Interviewer: The target is a GIY-YIG domain-containing protein: MDTHYVYILTNKSHTVLYVGRSKQLKQRLIQHKNNSTSTFTGKYNVHKLVYFETTKYVNNSIKRERQIKKWKREWKINLINGLNPDWKDLSEYI

The starting antibody Fv, numbered sequentially along each chain, is: VH: QVQLVQSGAEVKKPGASVKVSCKAFGYTFTMYLIHWVRQAPGQGLEWVGWILPLIGSTRYAQKFQGRVTMTRDTSISTAYMELSRLRSDDTAVYYCARGGGIYLDVLDSWGQGTMVTVSS VL: DIQMTQSPSSVSASVGDRVTIACQASQYVDDDLNWYQQRPGKAPQLLIYKASTLQSGVPSRFSGSGSGTDFTLTINSLQPEDFATYYCQQTYSKPRTFGGGTKLEIK

The two are predicted to dock like this:
Amino acid sequence: MDTHYVYILTNKSHTVLYVGRSKQLKQRLIQHKNNSTSTFTGKYNVHKLVYFETTKYVNNSIKRERQIKKWKREWKINLINGLNPDWKDLSEYI
Amino acid sequence: QVQLVQSGAEVKKPGASVKVSCKAFGYTFTMYLIHWVRQAPGQGLEWVGWILPLIGSTRYAQKFQGRVTMTRDTSISTAYMELSRLRSDDTAVYYCARGGGIYLDVLDSWGQGTMVTVSS
Amino acid sequence: DIQMTQSPSSVSASVGDRVTIACQASQYVDDDLNWYQQRPGKAPQLLIYKASTLQSGVPSRFSGSGSGTDFTLTINSLQPEDFATYYCQQTYSKPRTFGGGTKLEIK
Repeated sequence: MDTHYVYILTNKSHTVLYVGRSKQLKQRLIQHKNNSTSTFTGKYNVHKLVYFETTKYVNNSIKRERQIKKWKREWKINLINGLNPDWKDLSEYI
Repeated sequence: QVQLVQSGAEVKKPGASVKVSCKAFGYTFTMYLIHWVRQAPGQGLEWVGWILPLIGSTRYAQKFQGRVTMTRDTSISTAYMELSRLRSDDTAVYYCARGGGIYLDVLDSWGQGTMVTVSS
Repeated sequence: DIQMTQSPSSVSASVGDRVTIACQASQYVDDDLNWYQQRPGKAPQLLIYKASTLQSGVPSRFSGSGSGTDFTLTINSLQPEDFATYYCQQTYSKPRTFGGGTKLEIK
């Protein structure tokens, strides 16, 4: 069964938010940690998983990622706080 | 009101396997970790592992790697723990407990426990 | 792994007494520390999380304090139902680990 993730990463100080989607979130997180400074997440050390959600359908994940990317920073923070108010690294749970 | 209801006591011989069930009520089963914690008679609490029912991902304490399997059936809101190659020192009460959501490592609801006795 | 050491391992006290139970982590755990109560023959129940926040329904005679490595659980004016074993648990680092427990007995 296919699982499509929409997720949010942050840096250690919680000042940068990155929105992404993936079929294989665990592998994608490893890539983010291993990336060179030529990528956004590598350049700004944005590797901490603070939010994720799932859907069975790729089209729903594409729409959701685009929607969240357009949100104000405050709205992204509210989404994170609703699930993960302590901003713990959720990568263990993938 | 959150409730976790476990299967009944089991008596097993060394070398056998046991599968304990944990049926969840009163909340969205897929969105909370289910932890398994055991307690040998007169001893403290020992974490066995967890499962995230949403995606079926698991983590096990190193001590149990290769002998424990955690699964779930989301259609009946039930988690399972199977422990194989049982030894007498696996005799314990096995608890399931709900984590406080994906991000919280708080065990805020516990099942009643399942006594597993391993004797020759 | 972070080792959690509870002291004392047991304590005898009377109804109405004030009791303090200590929990020490081998490494820094911030305030990611929970307390559980286990009455004889029953499953554990959450009392306190994040070192000092009482779980809903827990009487105000229970309080928690501490951060870093040193934590305490305090029970003011013991009641008969408080005679139980108490466990701390750190959730700062993997694996999450429990203390060995403190048994509170009636004098």

All structures and binding effects here come from a prediction model, not from laboratory measurement.

Briefly, what does heavy L54N/I55L/R59Y do to binding?

Designer: It is predicted to impair it. In the parent, our best design so far, heavy L54 rests against target F52 and T54, heavy I55 against target Y5 and I94, and heavy R59 hydrogen-bonds to target E92's backbone. The variant cannot be placed reliably, so lost packing and hydrogen bonding are only possible explanations.

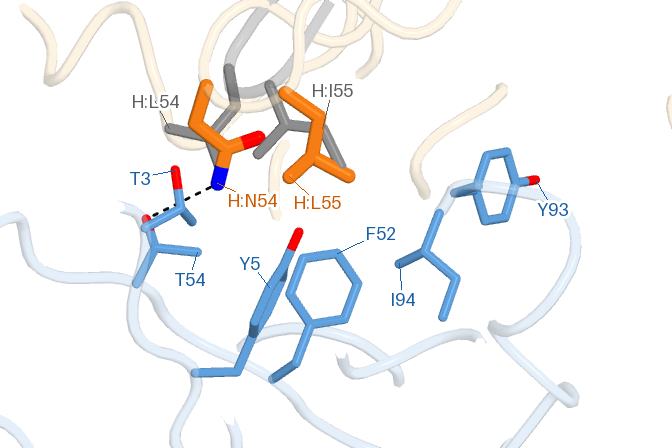
Heavy I55L/L54N near target Y5, F52, T54 and I94, with old side chains gray, new ones orange and target residues blue. Throughout, dashed lines are the polar contacts of just the one model drawn; the discussion ignores those that don't recur across predictions.

Interviewer: Gain, loss or no change from heavy L33D/S57G?

Designer: A predicted loss. Both parent residues engage target Y93: heavy L33 by packing, heavy S57 by hydrogen-bonding to its backbone. The new arrangement is uncertain, but aspartate may be costly to bury, and glycine has no hydroxyl.

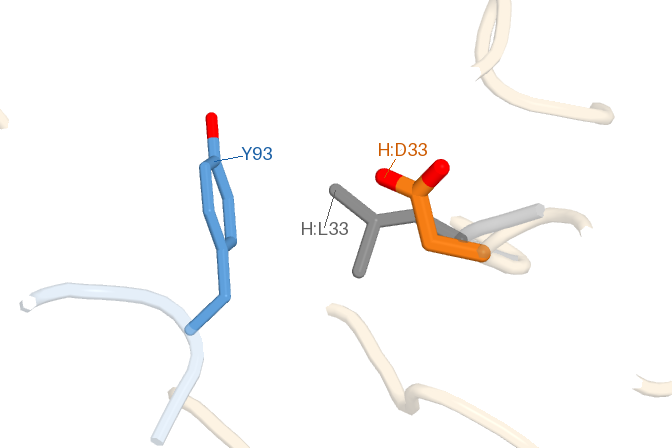
Heavy L33D beside target Y93, overlaid on the parent's pose.

Interviewer: Does heavy L33K/Y103H with light K94H make the binder less effective?

Designer: Yes, less effective in the model, with no dependable placement. The replacements may disturb heavy L33's packing against target Y93, heavy Y103's against target L83, N84 and P85, and light K94's salt bridge to target E92.

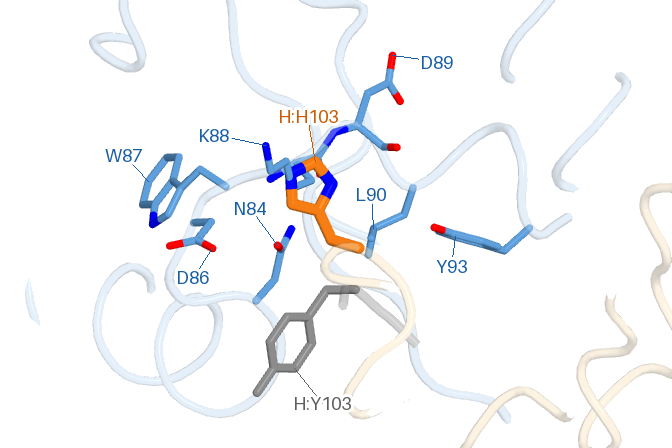
Heavy Y103H near target N84, D86 and K88, overlaid on the parent's pose.

Interviewer: Would heavy I55Y/D105Y compromise the hold on the target?

Designer: Yes, a weaker hold is expected. The geometry is unresolved, but tyrosines could crowd heavy I55's site against target Y5 and I94 and disrupt heavy D105's hydrogen bond to target Y93.

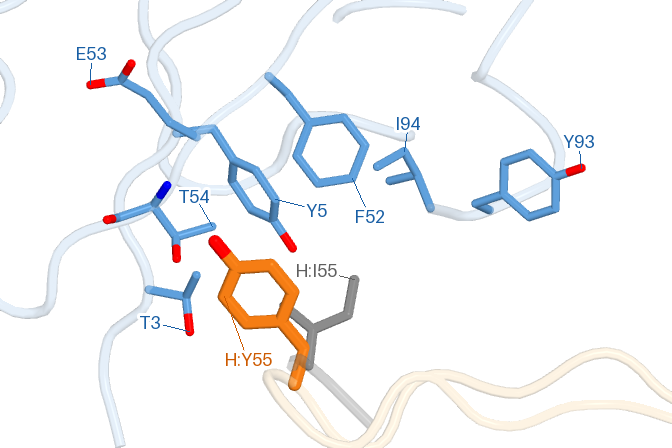
Heavy I55Y near target Y5 and I94, overlaid on the parent's pose.

Interviewer: Briefly, how does heavy I102M/Y103M with light K50F affect binding?

Designer: It impairs predicted binding and leaves the placement unclear. Phenylalanine cannot keep light K50's salt bridge to target D86. Flexible methionines may also fit less snugly where heavy I102 meets target F52 and heavy Y103 meets target L83 through P85.

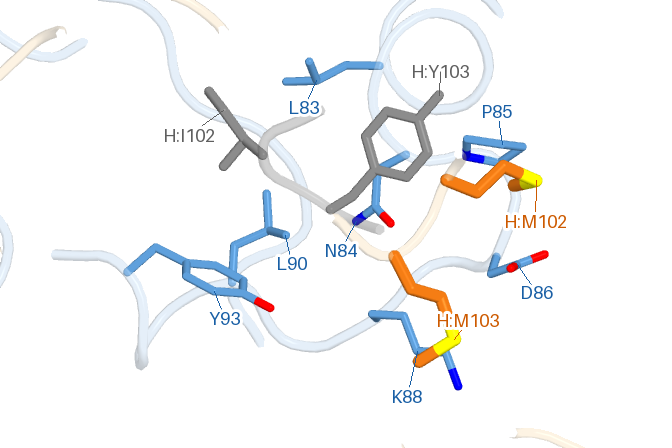
Heavy I102M/Y103M near target L83 and P85, overlaid on the parent's pose.

Interviewer: Gain, loss or no change from heavy L33E/L54H/I102R?

Designer: A computed loss, without a trustworthy structure. Hydrophobic side chains that lie against target Y93, F52 and T54 become charged or polar, which probably suits this largely aromatic surface poorly.

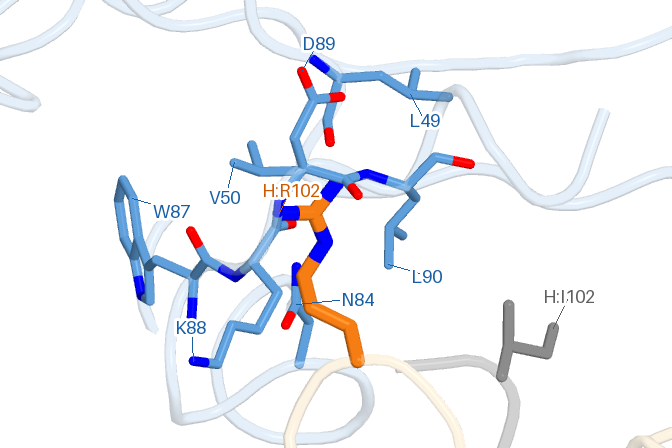
Heavy I102R near target V50, N84 and W87, overlaid on the parent's pose.

Interviewer: Does heavy L33V with light R96K make binding less effective?

Designer: Yes, according to the prediction, which settles on no clear arrangement. Valine may fall short of target Y93. Lysine keeps the charge but may not reproduce light R96's combination of a salt bridge to target E92 and a hydrogen bond to target Y93.

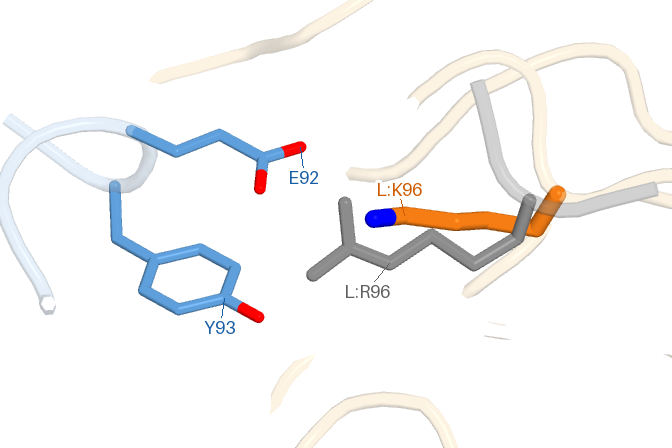
Light R96K beside target E92 and Y93, overlaid on the parent's pose.

Interviewer: Would heavy L54I/S57T/I102F loosen the hold?

Designer: Yes, the modelled hold loosens. Heavy L54 and I102 both touch target F52, while heavy S57 bonds to target Y93's backbone. The chemistry stays similar, so shape may matter, but the new contacts are too uncertain to tell.

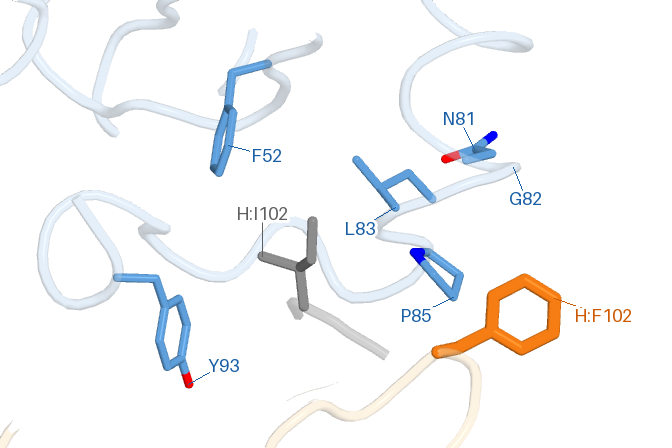
Heavy I102F near target F52, L83 and P85, overlaid on the parent's pose.

Interviewer: Briefly, heavy I55M/R59H/Y103S and binding?

Designer: Predicted binding suffers. With no reliable structure, I can only infer that serine loses heavy Y103's packing around target P85, or that histidine cannot reach target E92's backbone. Methionine could also alter the fit against target Y5 and I94.

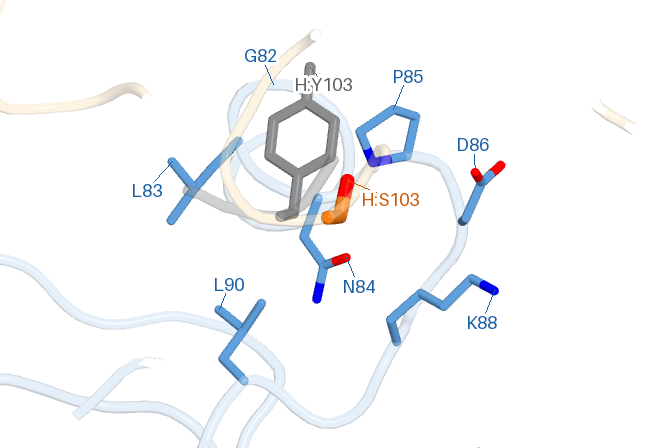
Heavy Y103S near target L83, N84 and P85.

Interviewer: Gain, loss or no change from heavy L54R/I55E with light R96F?

Designer: Loss, in the model, and the placement is doubtful. Charges arrive where the parent packs against target F52, Y5 and I94, probably unfavorably, and phenylalanine cannot make light R96's polar bonds to target E92 and Y93.

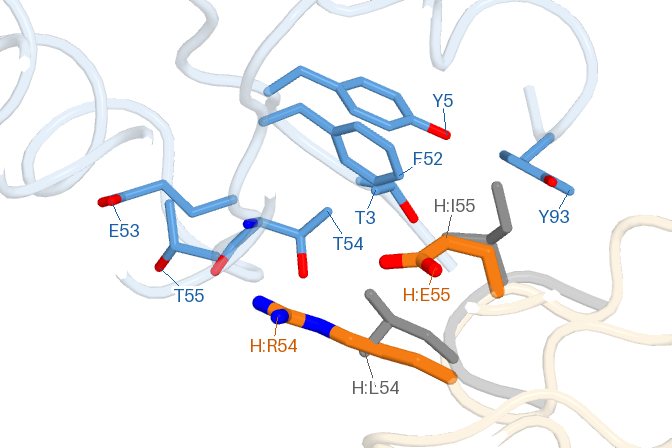
Heavy I55E/L54R near target Y5, F52 and T54, overlaid on the parent's pose.

Interviewer: Does heavy L107M with light D30G/Y92D make the binder less effective?

Designer: No, it is predicted to be more effective, and becomes the parent. None of these positions touches the target consistently, before or after. Elsewhere, light K94 loses its salt bridge to target E92, and heavy D105 comes near that like-charged residue. The contacts don't explain the gain.

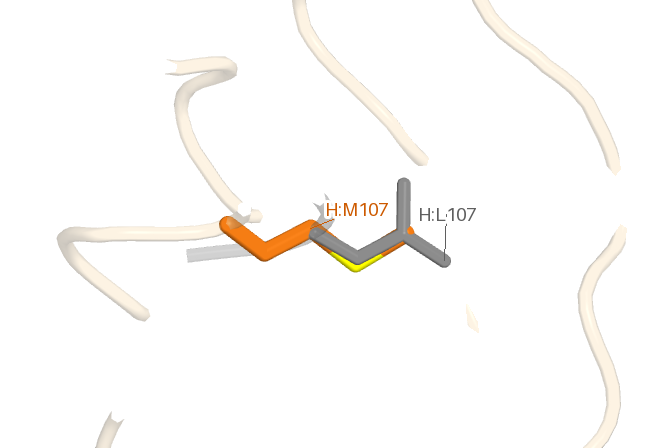
Heavy L107M, with no target residue close enough to draw.

Interviewer: Would heavy S57T/I102Y compromise the hold?

Designer: Yes, the predicted hold is far weaker. In the parent, heavy S57 bonds to target Y93's backbone and heavy I102 sits against target F52 and L83. Larger side chains might not fit in this background, though no dependable structure shows that.

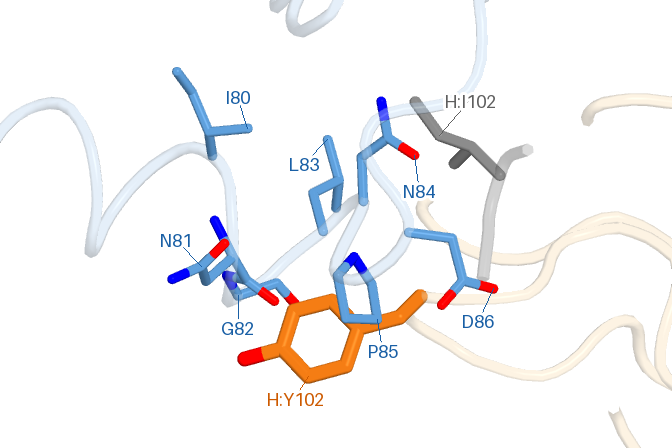
Heavy I102Y near target G82, L83 and P85, overlaid on the parent's pose.

Interviewer: Briefly, what does heavy F29D/S57T/I102Y do?

Designer: It improves predicted binding and is carried forward. Heavy T57 keeps the bond to target Y93's backbone and adds packing against target I94. Heavy Y102 lies against target G82 and P85 instead of F52 and L83. Heavy M31 now meets target F52, and heavy L52 and L104 meet target Y93. Heavy Y103 leaves target L83, and heavy D105 no longer sits near target E92.

Only heavy F29D separates this from the previous round, so it makes the difference in this combination. Having no steady target contact, it may act by reshaping its loop.

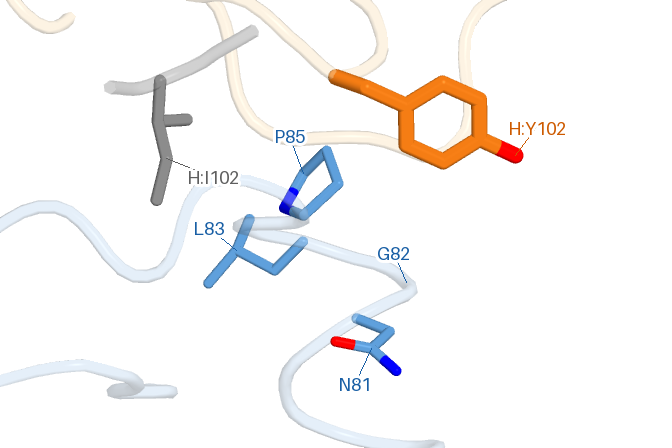
Heavy I102Y near target G82, L83 and P85, with the old binder overlaid on the new pose.

Interviewer: Gain, loss or no change from heavy T57Y/R59F with light K50D?

Designer: A large predicted loss, with no credible placement. The rings probably forfeit hydrogen bonds to the backbone of target Y93 and E92. Reversing light K50's charge could ease repulsion from target K88, but sacrifices the salt bridge to target D86.

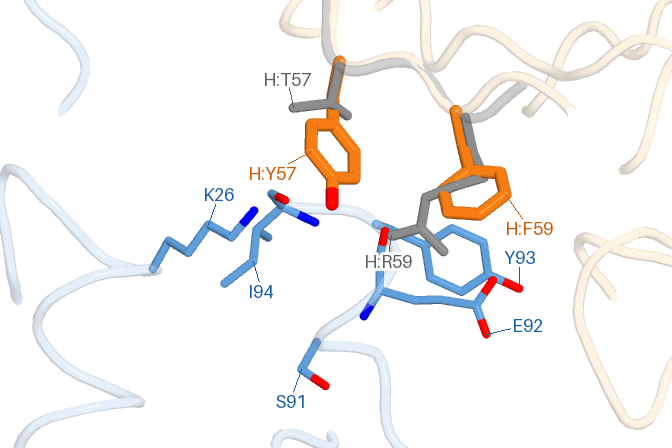
Heavy T57Y/R59F near target E92, Y93 and I94, overlaid on the parent's pose.

Interviewer: Does light T91H/S93K/R96Y make the binder less effective?

Designer: Yes, as computed. Light Y96 only grazes target Y93, losing arginine's hydrogen bond there and its salt bridge to target E92. Heavy W50 also loses contact with target E92, although light K94 regains its bridge. Light position 91 still just brushes target K88, and light 93 stays unengaged. Losing arginine is the likeliest cause, but it isn't isolated.

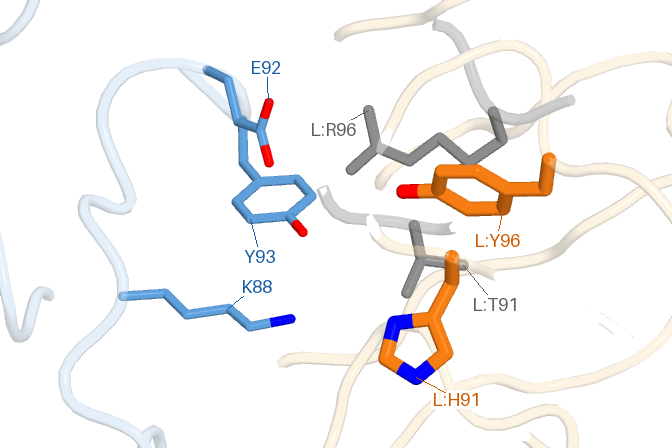
Light R96Y/T91H near target K88, E92 and Y93.

Interviewer: Would heavy L54V with light S93G weaken the hold?

Designer: Unlikely; the hold is predicted to tighten, and this becomes the parent. Heavy L54 by now only skims target F52 and T54, and valine skims just the latter. Light position 93 makes no lasting contact either way, so the contacts offer no clear reason.

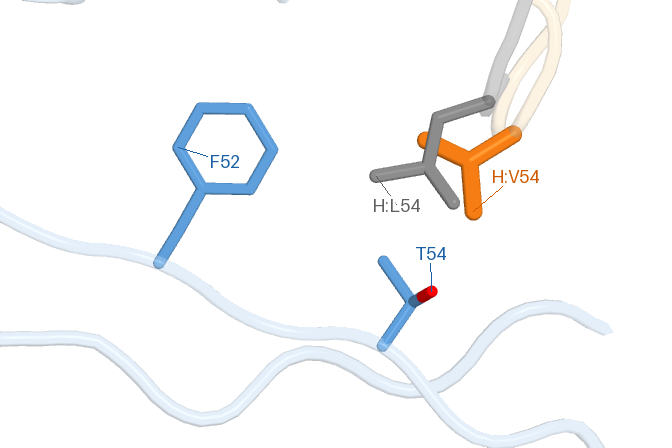
Heavy L54V beside target F52 and T54.

Interviewer: Briefly, how does heavy D105G with light D32E/G93S affect binding?

Designer: It greatly impairs predicted binding. Glycine removes heavy D105's hydrogen bond to target Y93, and heavy Y103 shifts from target P85 to K88. Light E32 keeps the salt bridge to target K88 and stays near like-charged target D86, while light S93 makes no steady contact. The lost bond and a looser heavy loop are plausible causes, though the replacements come together.

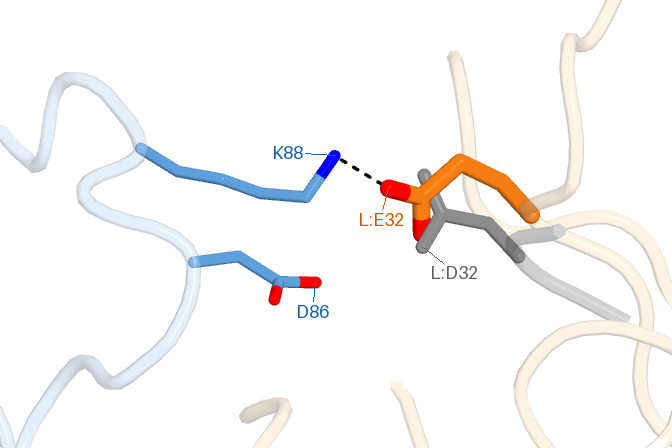
Light D32E beside target D86 and K88.

Interviewer: Which design comes out best overall?

Designer: The one carrying heavy F29D/L54V/S57T/I102Y/L107M and light D30G/Y92D/S93G. It is predicted to bind far better than the start, with moderate confidence in its interface: VH: QVQLVQSGAEVKKPGASVKVSCKAFGYTDTMYLIHWVRQAPGQGLEWVGWILPVIGTTRYAQKFQGRVTMTRDTSISTAYMELSRLRSDDTAVYYCARGGGYYLDVMDSWGQGTMVTVSS VL: DIQMTQSPSSVSASVGDRVTIACQASQYVGDDLNWYQQRPGKAPQLLIYKASTLQSGVPSRFSGSGSGTDFTLTINSLQPEDFATYYCQQTDGKPRTFGGGTKLEIK

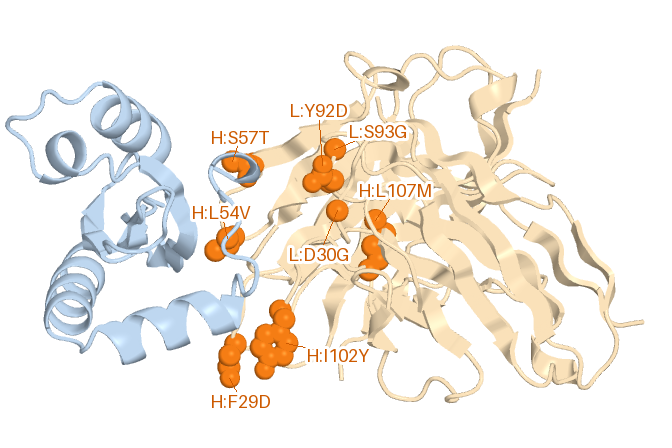
The final complex, with the target pale blue, the binder pale orange and side chains that differ from the start as orange spheres.

Interviewer: What does this target want from a binder?

Designer: The predictions favor surrounding target Y93 with hydrophobic side chains at heavy L33, W50, L52 and L104, plus hydrogen bonds from heavy T57, heavy D105 and light R96. They favor nonpolar packing from heavy M31 on target F52 and L83 and from heavy I55 on target Y5 and I94, with aromatic heavy Y102 and Y103 against target P85. Complementary charges complete the interface: heavy R59 and light R96 for target E92, light K50 for target D86, and light D32 for target K88.

They disfavor combinations that put charge into the hydrophobic contacts, remove those polar bonds or take away heavy Y103's ring. Because replacements come in groups, these individual preferences are inferences. Positions outside the interface matter too: heavy T57 with Y102 is favored here only alongside heavy D29.